The starting design is an antibody Fv modelled against a bacterial transcriptional regulator of the PadR family. Its heavy chain lies across the target's strands and neighbouring loops, while its light chain rests against the adjacent helices.

Target sequence: MPPKRDRLHGTLDALILKTLTWGPRHGYAISRWLRETSGDAIVVEEGSLYPALYRLEREGWIAAEWGITELERRARFYVLTPAGRRQLADEVEGFQRFVAAVSPILLAN

Starting design: VH: QVQLVQSGAEVKKPGASVKVSCKAFGYTFTLYFTHWVRQAPGQGLEWVGWILPKSGYTNYAQKFQGRVTMTRDTSISTAYMELSRLRSDDTAVYYCARSTYYSGWFNIWGQGTMVTVSS VL: DIQMTQSPSSVSASVGDRVTIACRASESIFSRLNWYQQRPGKAPQLLIYAASKLHSGVPSRFSGSGSGTDFTLTINSLQPEDFATYYCQQAWMLPYTFGGGTKLEIK

Structure prediction before any mutation:
């Protein structure tokens, strides 16, 4: 039920920014890192991933550059910018407020 | 041939700054990461940071944040590392090194630049 | 930061011996582990990347193994030119970090 996971939209931006704090990644590597680190709980399809990457790049929070892989092929890699690092802090704070607001409601007996 | 050539040794006093250069030969400078790694005498290796030569974006290890600045001049395929507010424990050989994107392994290293910080 | 622990810190061995060097990561780095050789007064040189893949020009007596947190560099049939210090390095997350090194001394 991936389409029903629309609540990941704002959280997806933060997850992408966080992933890139650990180093540059091409798009597939971002989705793979998220899936592996979450124990398969977070699966991001191309239809969600690439629009988010485009949005983050337009805001100047990530940058994309062509680079050479070990296989001597050009690939588009994403890196976190200084502005993106600041935005990540804001996104984490917003997520914490959201969780604090909804947890008492959802977890009530 | 593919190589990285660094500027010569430096002797500095505490509180000063140093700027080391690293010129790339034999490859397209803007398509690879340039890293800086240091080694204090008789000690191990410590990653300082990287720069993307095309965009100029950087990432620094936290302990150097605020004291290190990495820049480049793509017209002469040269990377620079400047370290400010030098202390005696900054005495080290400073290497530049190249990696491909995402690989994180350094297959080409400069010869190293000795920076000595003493009173 | 991911801490990399190498053991032993030094080892003495004879030409022809088999030497094994261990490297442990404080958390999983999958197979993103590299090995370097550094001869005295020289820059490090890449030996092995992705835990087990030999870099171009590296003799086949060098091998690497492991995944997750535990990794091994093995030198079969030690040669005089193998006298050096060996470092592991993780390439999973920034900051990239190195092990403390293993100094190999030839008897």
């Amino acid at each position: 039920m991936p389409p029903k996971r629309d609540r990941l939209h704002g959280t997806l931006d933060a997850l992408i920014l966080k992933t890139l704090t650990w180093g540059p990644r091409h798009g597939y590597a971002i989705s793979r890192w998220l899936r592996e680190t979450s124990g398969d709980a977070i699966v991001v399809e191309e239809g969600s991933l690439y629009p988010a990457l485009y949005r983050l790049e337009r805001e100047g929070w990530i940058a994309a550059e062509w680079g050479i892989t070990e296989l001597e092929r050009r690939a588009r890699f994403y890196v976190l910018t200084p502005a993106g690092r600041r935005q990540l802090a804001d996104e984490v704070e917003g997520f914490q407020r959201f969780v604090a607001a909804v947890s008492p409601i959802l977890l009530a007996n | 041939q593919v190589q990285l050539v660094q500027s010569g040794a430096e002797v500095k006093k505490p509180g000063a700054s140093v700027k080391v250069s690293c010129k790339a030969f034999g490859y397209t400078f803007t398509l690879y990461f340039t890293h800086w790694v240091r080694q204090a005498p008789g000690q191990g290796l410590e990653w300082v940071g990287w720069i993307l030569p095309k965009s100029g974006y950087t990432n620094y290890a936290q302990k150097f944040q605020g004291r290190v600045t990495m820049t480049r001049d793509t017209s002469i395929s040269t990377a620079y590392m400047e370290l400010s507010r030098l202390r005696s424990d900054d005495t080290a050989v400073y290497y530049c090194a190249r990696s491909t994107y995402y690989s994180g392994w350094f297959n080409i290293w400069g010869q190293g630049t000795m920076v000595t910080v003493s009173s | 930061d991911i801490q990399m622990t190498q053991s032993p810190s030094s080892v003495s061995a004879s030409v022809g011996d088999r030497v094994t060097i261990a490297c442990r990561a404080s958390e999983s780095i999958f197979s993103r582990l590299n090995w370097y050789q550094q001869r005295p007064g020289k820059a490090p040189q890449l030996l092995i990347y992705a835990a087990s893949k030999l870099h171009s020009g590296v003799p086949s007596r060098f091998s690497g193994s492991g995944s997750g947190t535990d990794f091994t560099l093995t030198i079969n049939s030690l040669q005089p030119e193998d006298f050096a210090t060996y470092y592991c390095q993780q390439a999973w997350m920034l900051p990239y970090t190195f092990g403390g090194g293993t100094k190999l001394e030839i008897k």

All structures and outcomes here are computed, and none has been confirmed by experiment. Residues are numbered sequentially along each chain, without an antibody numbering scheme.

Heavy-chain Leu31 and Tyr101 form backbone-to-backbone hydrogen bonds with target Ile68, which heavy-chain Tyr32 and Thr100 also touch. Tyr101 additionally hydrogen-bonds to target Glu65, and heavy-chain Phe33 and Trp50 sit against target Pro24. Light-chain Trp92 meets target Trp33, while light-chain Met93 and Leu94 lean on target Trp22.

The first step, heavy-chain T100S in CDR-H3, leaves predicted affinity about the same. Threonine touches target Ile68 and Thr69, whereas serine, a methyl group smaller, keeps only Ile68. The Thr69 contact seems to matter little here, and the starting design remains the running best.

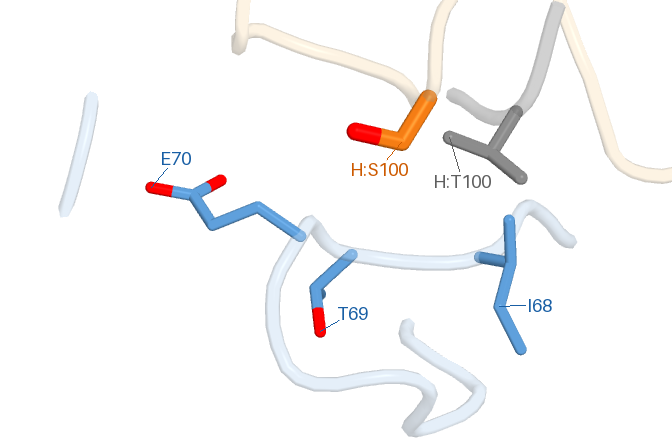
Heavy-chain T100S, with the old side chain in gray, the new one in orange and target Ile68, Thr69 and Glu70 in blue. In every panel, a dashed line is a polar contact in that particular model; the text follows the consensus of the predictions, so the two can differ.

Heavy-chain S55N in CDR-H2 lowers predicted affinity. Serine only grazes target Glu65, and the asparagine variant cannot be placed reliably on the target, so the contacts do not explain the loss.

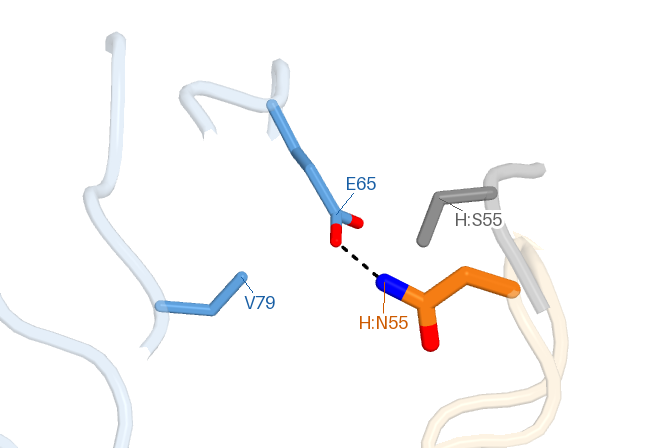
Heavy-chain S55N beside target Glu65 and Val79.

With heavy-chain L31I in CDR-H1 and L52W in CDR-H2, predicted affinity is lower. The original leucines rest on target Ile68 and Glu65, respectively. Branching near the backbone or a bulky indole might disturb that fit, but the variant's binding geometry is uncertain and neither substitution can be singled out.

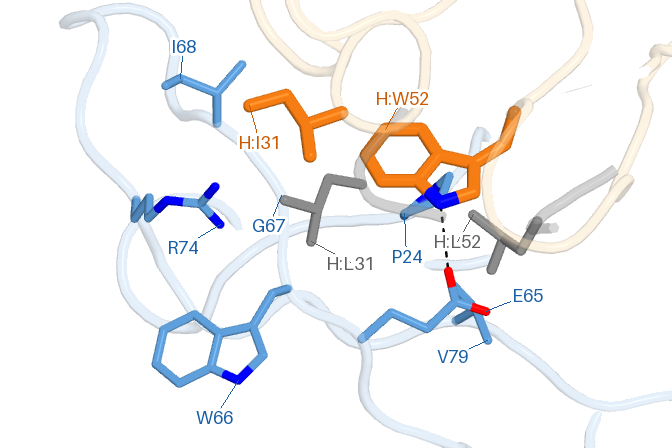
Heavy-chain L31I and L52W with target Pro24, Glu65 and Ile68.

Pairing heavy-chain S103Y in CDR-H3 with light-chain L94Y in CDR-L3 gives lower predicted affinity. Ser103 skims target Glu70, and Leu94 lies against target Trp22. No dependable arrangement emerges for the variant, so crowding by either new ring is only a possibility.

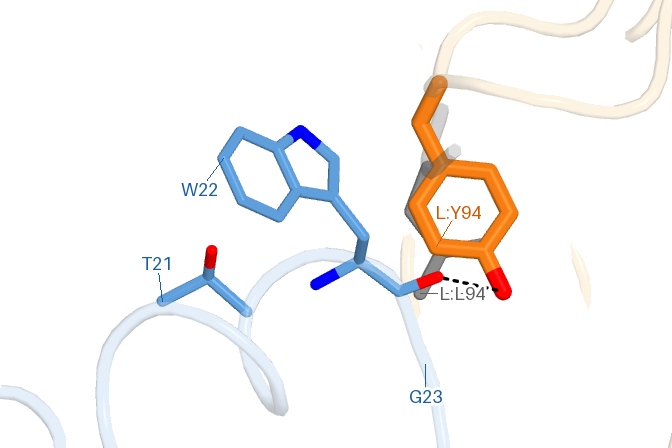
Light-chain L94Y near target Thr21, Trp22 and Gly23.

Heavy-chain F33L in CDR-H1 makes predicted affinity much higher and becomes the running best. Phenylalanine touches target Pro24, yet leucine has no persistent target contact. The gains appear nearby: heavy-chain Trp50 reaches target Gly23, and heavy-chain Asn59 hydrogen-bonds to the backbone of target Thr21. The smaller side chain probably lets its neighbours settle onto this part of the target, a reason to look beyond the substituted residue when reading an interface.

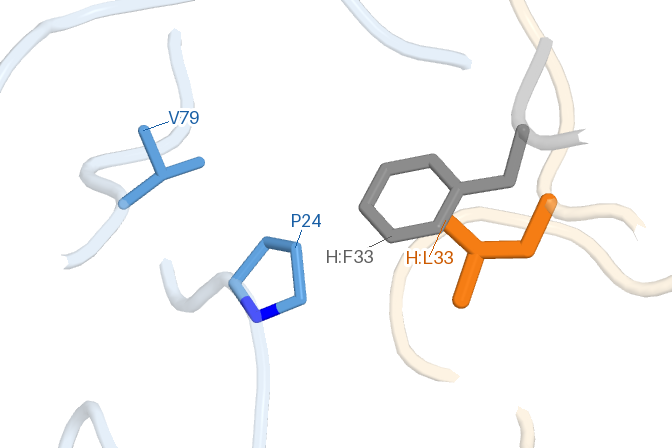
Heavy-chain F33L with target Pro24 and Val79.

Heavy-chain W50K in CDR-H2, together with light-chain L94R, sends predicted affinity far lower. Trp50 covers target Gly23 and Pro24, and Leu94 meets target Trp22. Flexible, positively charged side chains plausibly suit this nonpolar patch poorly, although the new complex is too uncertain to show how.

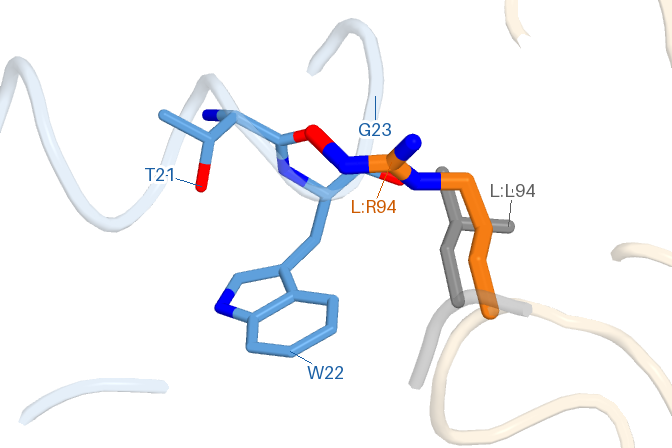
Light-chain L94R beside target Thr21, Trp22 and Gly23.

After heavy-chain L52H and N59E, both in CDR-H2, predicted affinity is much lower. In the running best, Leu52 contacts target Pro24 and Val79, and Asn59 bonds to the target Thr21 backbone. Histidine is more polar than leucine, and glutamate lacks asparagine's hydrogen-bond donor. Either could matter, but there is no trustworthy placement to inspect.

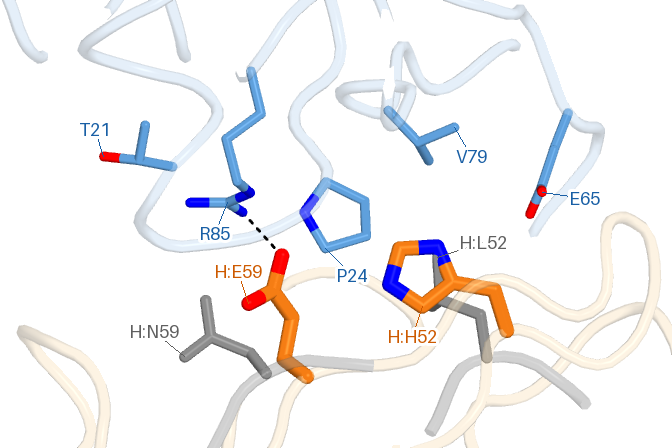
Heavy-chain L52H and N59E with target Thr21, Pro24 and Val79.

The next step combines heavy-chain T58D in CDR-H2 with Y101F in CDR-H3, and predicted affinity is higher, so both are carried forward. Position 58 only brushes target Arg85 before and after, though aspartate offers a complementary charge. Phe101 loses the hydrogen bonds to target Glu65 and Ile68, keeps its contacts with Pro24, Gly67 and Phe77, and also lies against Glu65 and Trp66. Meanwhile, the backbone of heavy-chain Lys54 gains a bond to target Glu65. The benefit cannot be assigned to either substitution alone.

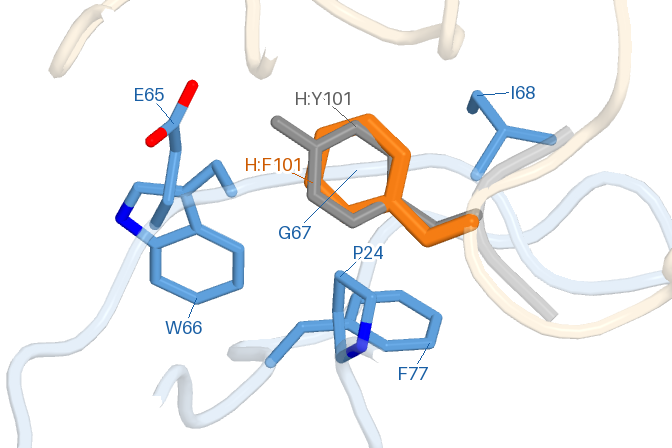
Heavy-chain Y101F among target Pro24, Glu65, Trp66, Gly67 and Phe77.

Heavy-chain Y102N in CDR-H3 leaves predicted affinity essentially unchanged and is not kept. Tyrosine touches target Arg25 and Ala29, while asparagine meets target Phe77 instead. Heavy-chain Phe101 also gains a backbone bond to target Ile68, so gains may offset losses, and a ring at 102 appears dispensable.

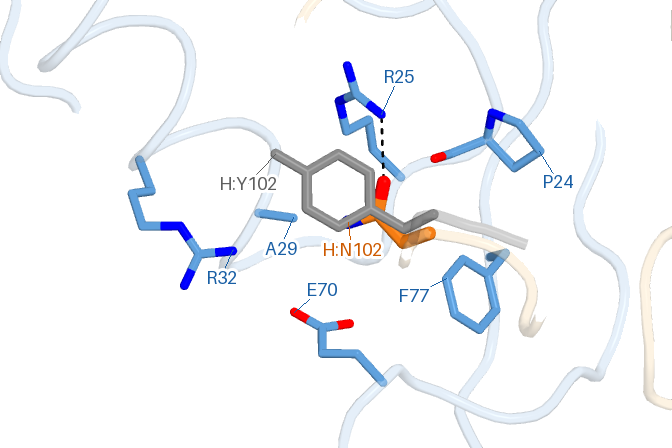
Heavy-chain Y102N with target Arg25, Ala29 and Phe77.

For heavy-chain L31R with W50F, predicted affinity is lower. Arg31 preserves the packing and backbone bond at target Ile68 but gives up leucine's contacts with target Trp66, Gly67 and Arg74. Phe50 still touches target Pro24, while heavy-chain Tyr57 leaves target Thr81 and Pro82. Reduced packing may be responsible, as may a positive charge introduced near target Arg74.

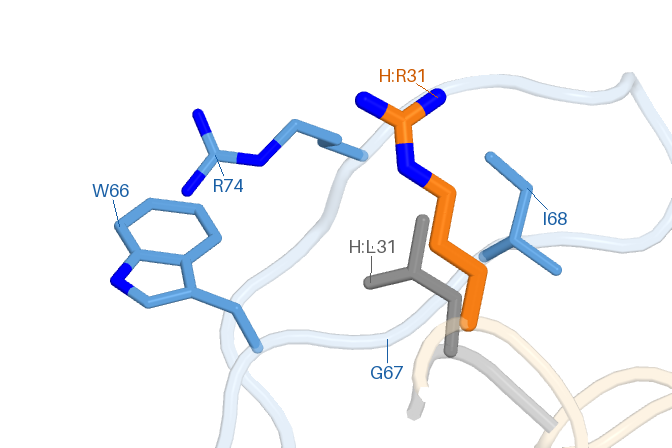
Heavy-chain L31R beside target Trp66, Gly67, Ile68 and Arg74.

Heavy-chain F101Y and Y102D together yield higher predicted affinity and a new running best. The restored Tyr101 recovers its hydrogen bonds to target Glu65 and Ile68. Asp102 trades target Arg25 and Ala29 for Thr69 and Phe77, and bonds to the backbone of target Glu70 despite their like charges. Heavy-chain Tyr32 also gains a bond to target Glu72. This network seems to outweigh the loss of some CDR-H2 contacts with target Glu65, though the substitutions are not tested separately.

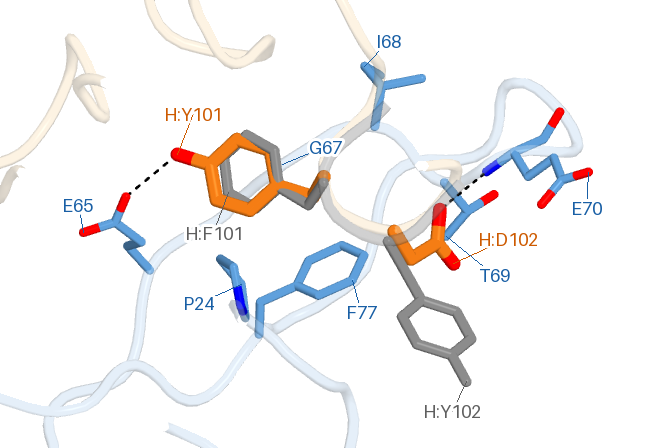
Heavy-chain F101Y and Y102D with target Glu65, Ile68, Thr69, Glu70 and Phe77.

With heavy-chain S55R and light-chain M93I in CDR-L3, predicted affinity holds about level, and the running best stands. Arg55 replaces serine's hydrogen bond to target Glu65 with a salt bridge and bonds to the target Ala64 backbone. Ile93 touches target Trp22 as methionine does. The cost of ordering and desolvating arginine may cancel the value of its new bonds.

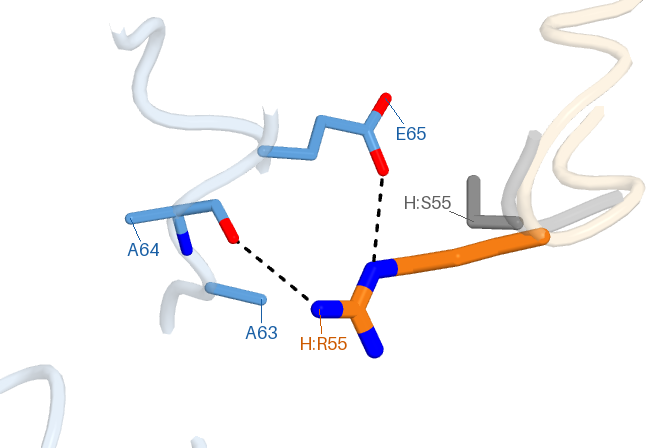
Heavy-chain S55R near target Ala63, Ala64 and Glu65.

Heavy-chain L31D plus Y101L results in lower predicted affinity. Asp31 forms a salt bridge with target Arg74 but loses target Trp66, while Leu101 neither touches nor hydrogen-bonds to target Glu65. Both backbone bonds to target Ile68 survive, suggesting that the lost side-chain interactions are worth more than the new charge pair.

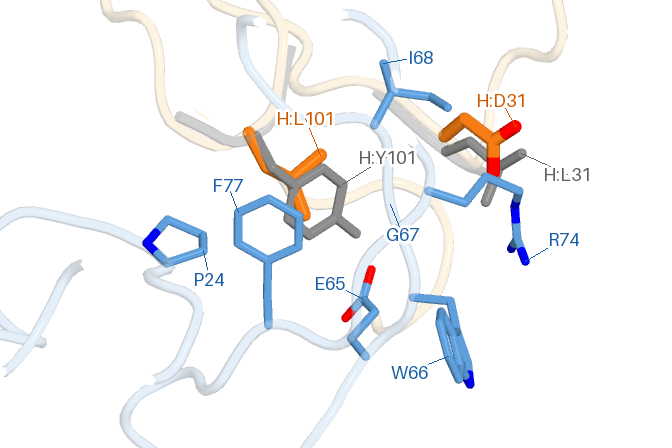
Heavy-chain L31D and Y101L with target Glu65, Trp66, Ile68 and Arg74.

When heavy-chain W50H and Y57L enter CDR-H2, predicted affinity is lower. His50 scarcely reaches target Pro24, where tryptophan covers both Gly23 and Pro24. Leu57 keeps target Val79 but loses Thr81 and Pro82. Large aromatic rings probably span this surface better than the smaller replacements.

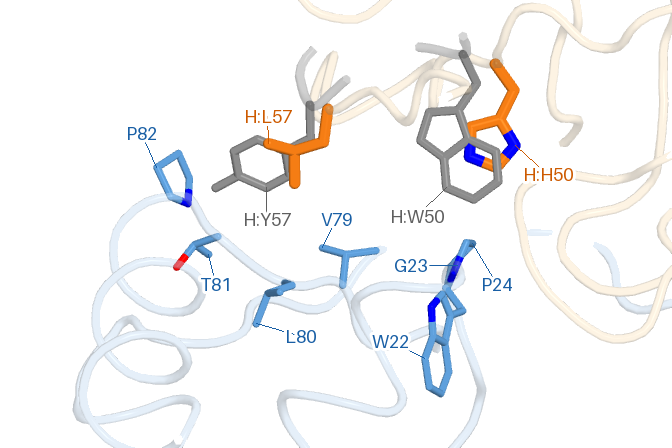
Heavy-chain W50H and Y57L with target Gly23, Pro24, Val79, Thr81 and Pro82.

Light-chain Y49K in the framework and W92L in CDR-L3 make little difference to predicted affinity and are not retained. Tyr49 has only glancing contact with target Glu70, and lysine finds no lasting partner. Leu92 still meets target Trp33. Light-chain Phe30 and Arg32 gain contacts with target Thr37 and Trp33, respectively, perhaps balancing a lost hydrogen bond between heavy-chain Trp105 and target Glu70.

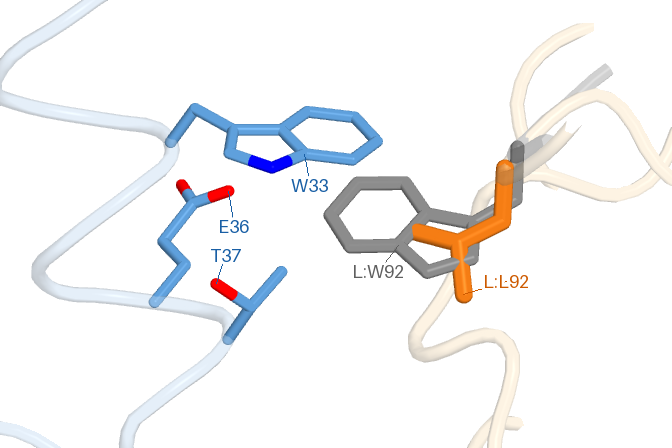
Light-chain W92L beside target Trp33, Glu36 and Thr37.

The best design of the series carries heavy-chain F33L, T58D and Y102D, with position 101 back at tyrosine. Its predicted affinity is much higher than that of the starting design, and its interface is modelled with confidence.

Final design: VH: QVQLVQSGAEVKKPGASVKVSCKAFGYTFTLYLTHWVRQAPGQGLEWVGWILPKSGYDNYAQKFQGRVTMTRDTSISTAYMELSRLRSDDTAVYYCARSTYDSGWFNIWGQGTMVTVSS VL: DIQMTQSPSSVSASVGDRVTIACRASESIFSRLNWYQQRPGKAPQLLIYAASKLHSGVPSRFSGSGSGTDFTLTINSLQPEDFATYYCQQAWMLPYTFGGGTKLEIK

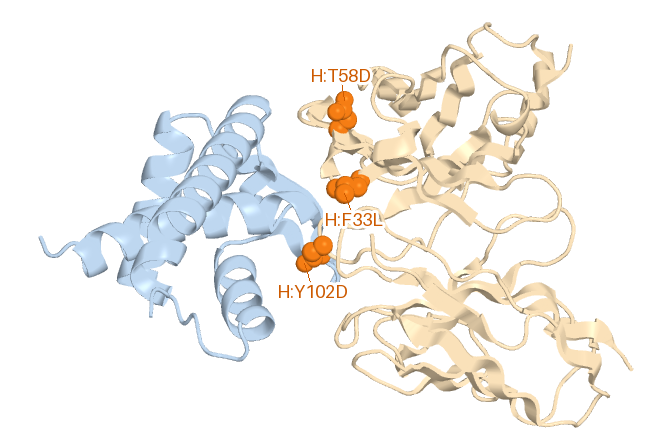
The whole final complex, with the target in pale blue, the binder in pale orange and the side chains that differ from the start as orange spheres.

The predictions favor a binder that pairs with the backbone of target Ile68 through heavy-chain positions 31 and 101, with leucine at 31 and an aromatic ring at 101. Across target Gly23, Pro24, Val79 and Pro82, they favor nonpolar coverage from heavy-chain Trp50, Leu52 and Tyr57. The clearest single preference is leucine over phenylalanine at heavy-chain 33. Heavy-chain Asp102 alongside Tyr101 suits the region around target Glu70, while the support for heavy-chain Asp58 comes only from a paired substitution. Hydrophobic residues at light-chain 92 to 94 cover target Trp33 and Trp22, with some latitude at 92 and 93.

The predictions disfavor asparagine at heavy-chain 55. On the less direct evidence of paired substitutions, they also argue against charges at heavy-chain 31, 50 and 59 or light-chain 94, rings at heavy-chain 52, and trading the large aromatics at heavy-chain 50, 57 and 101 for much smaller side chains. Neither variant that adds a salt bridge has higher predicted affinity, so preserving packing and backbone hydrogen bonds looks the better priority.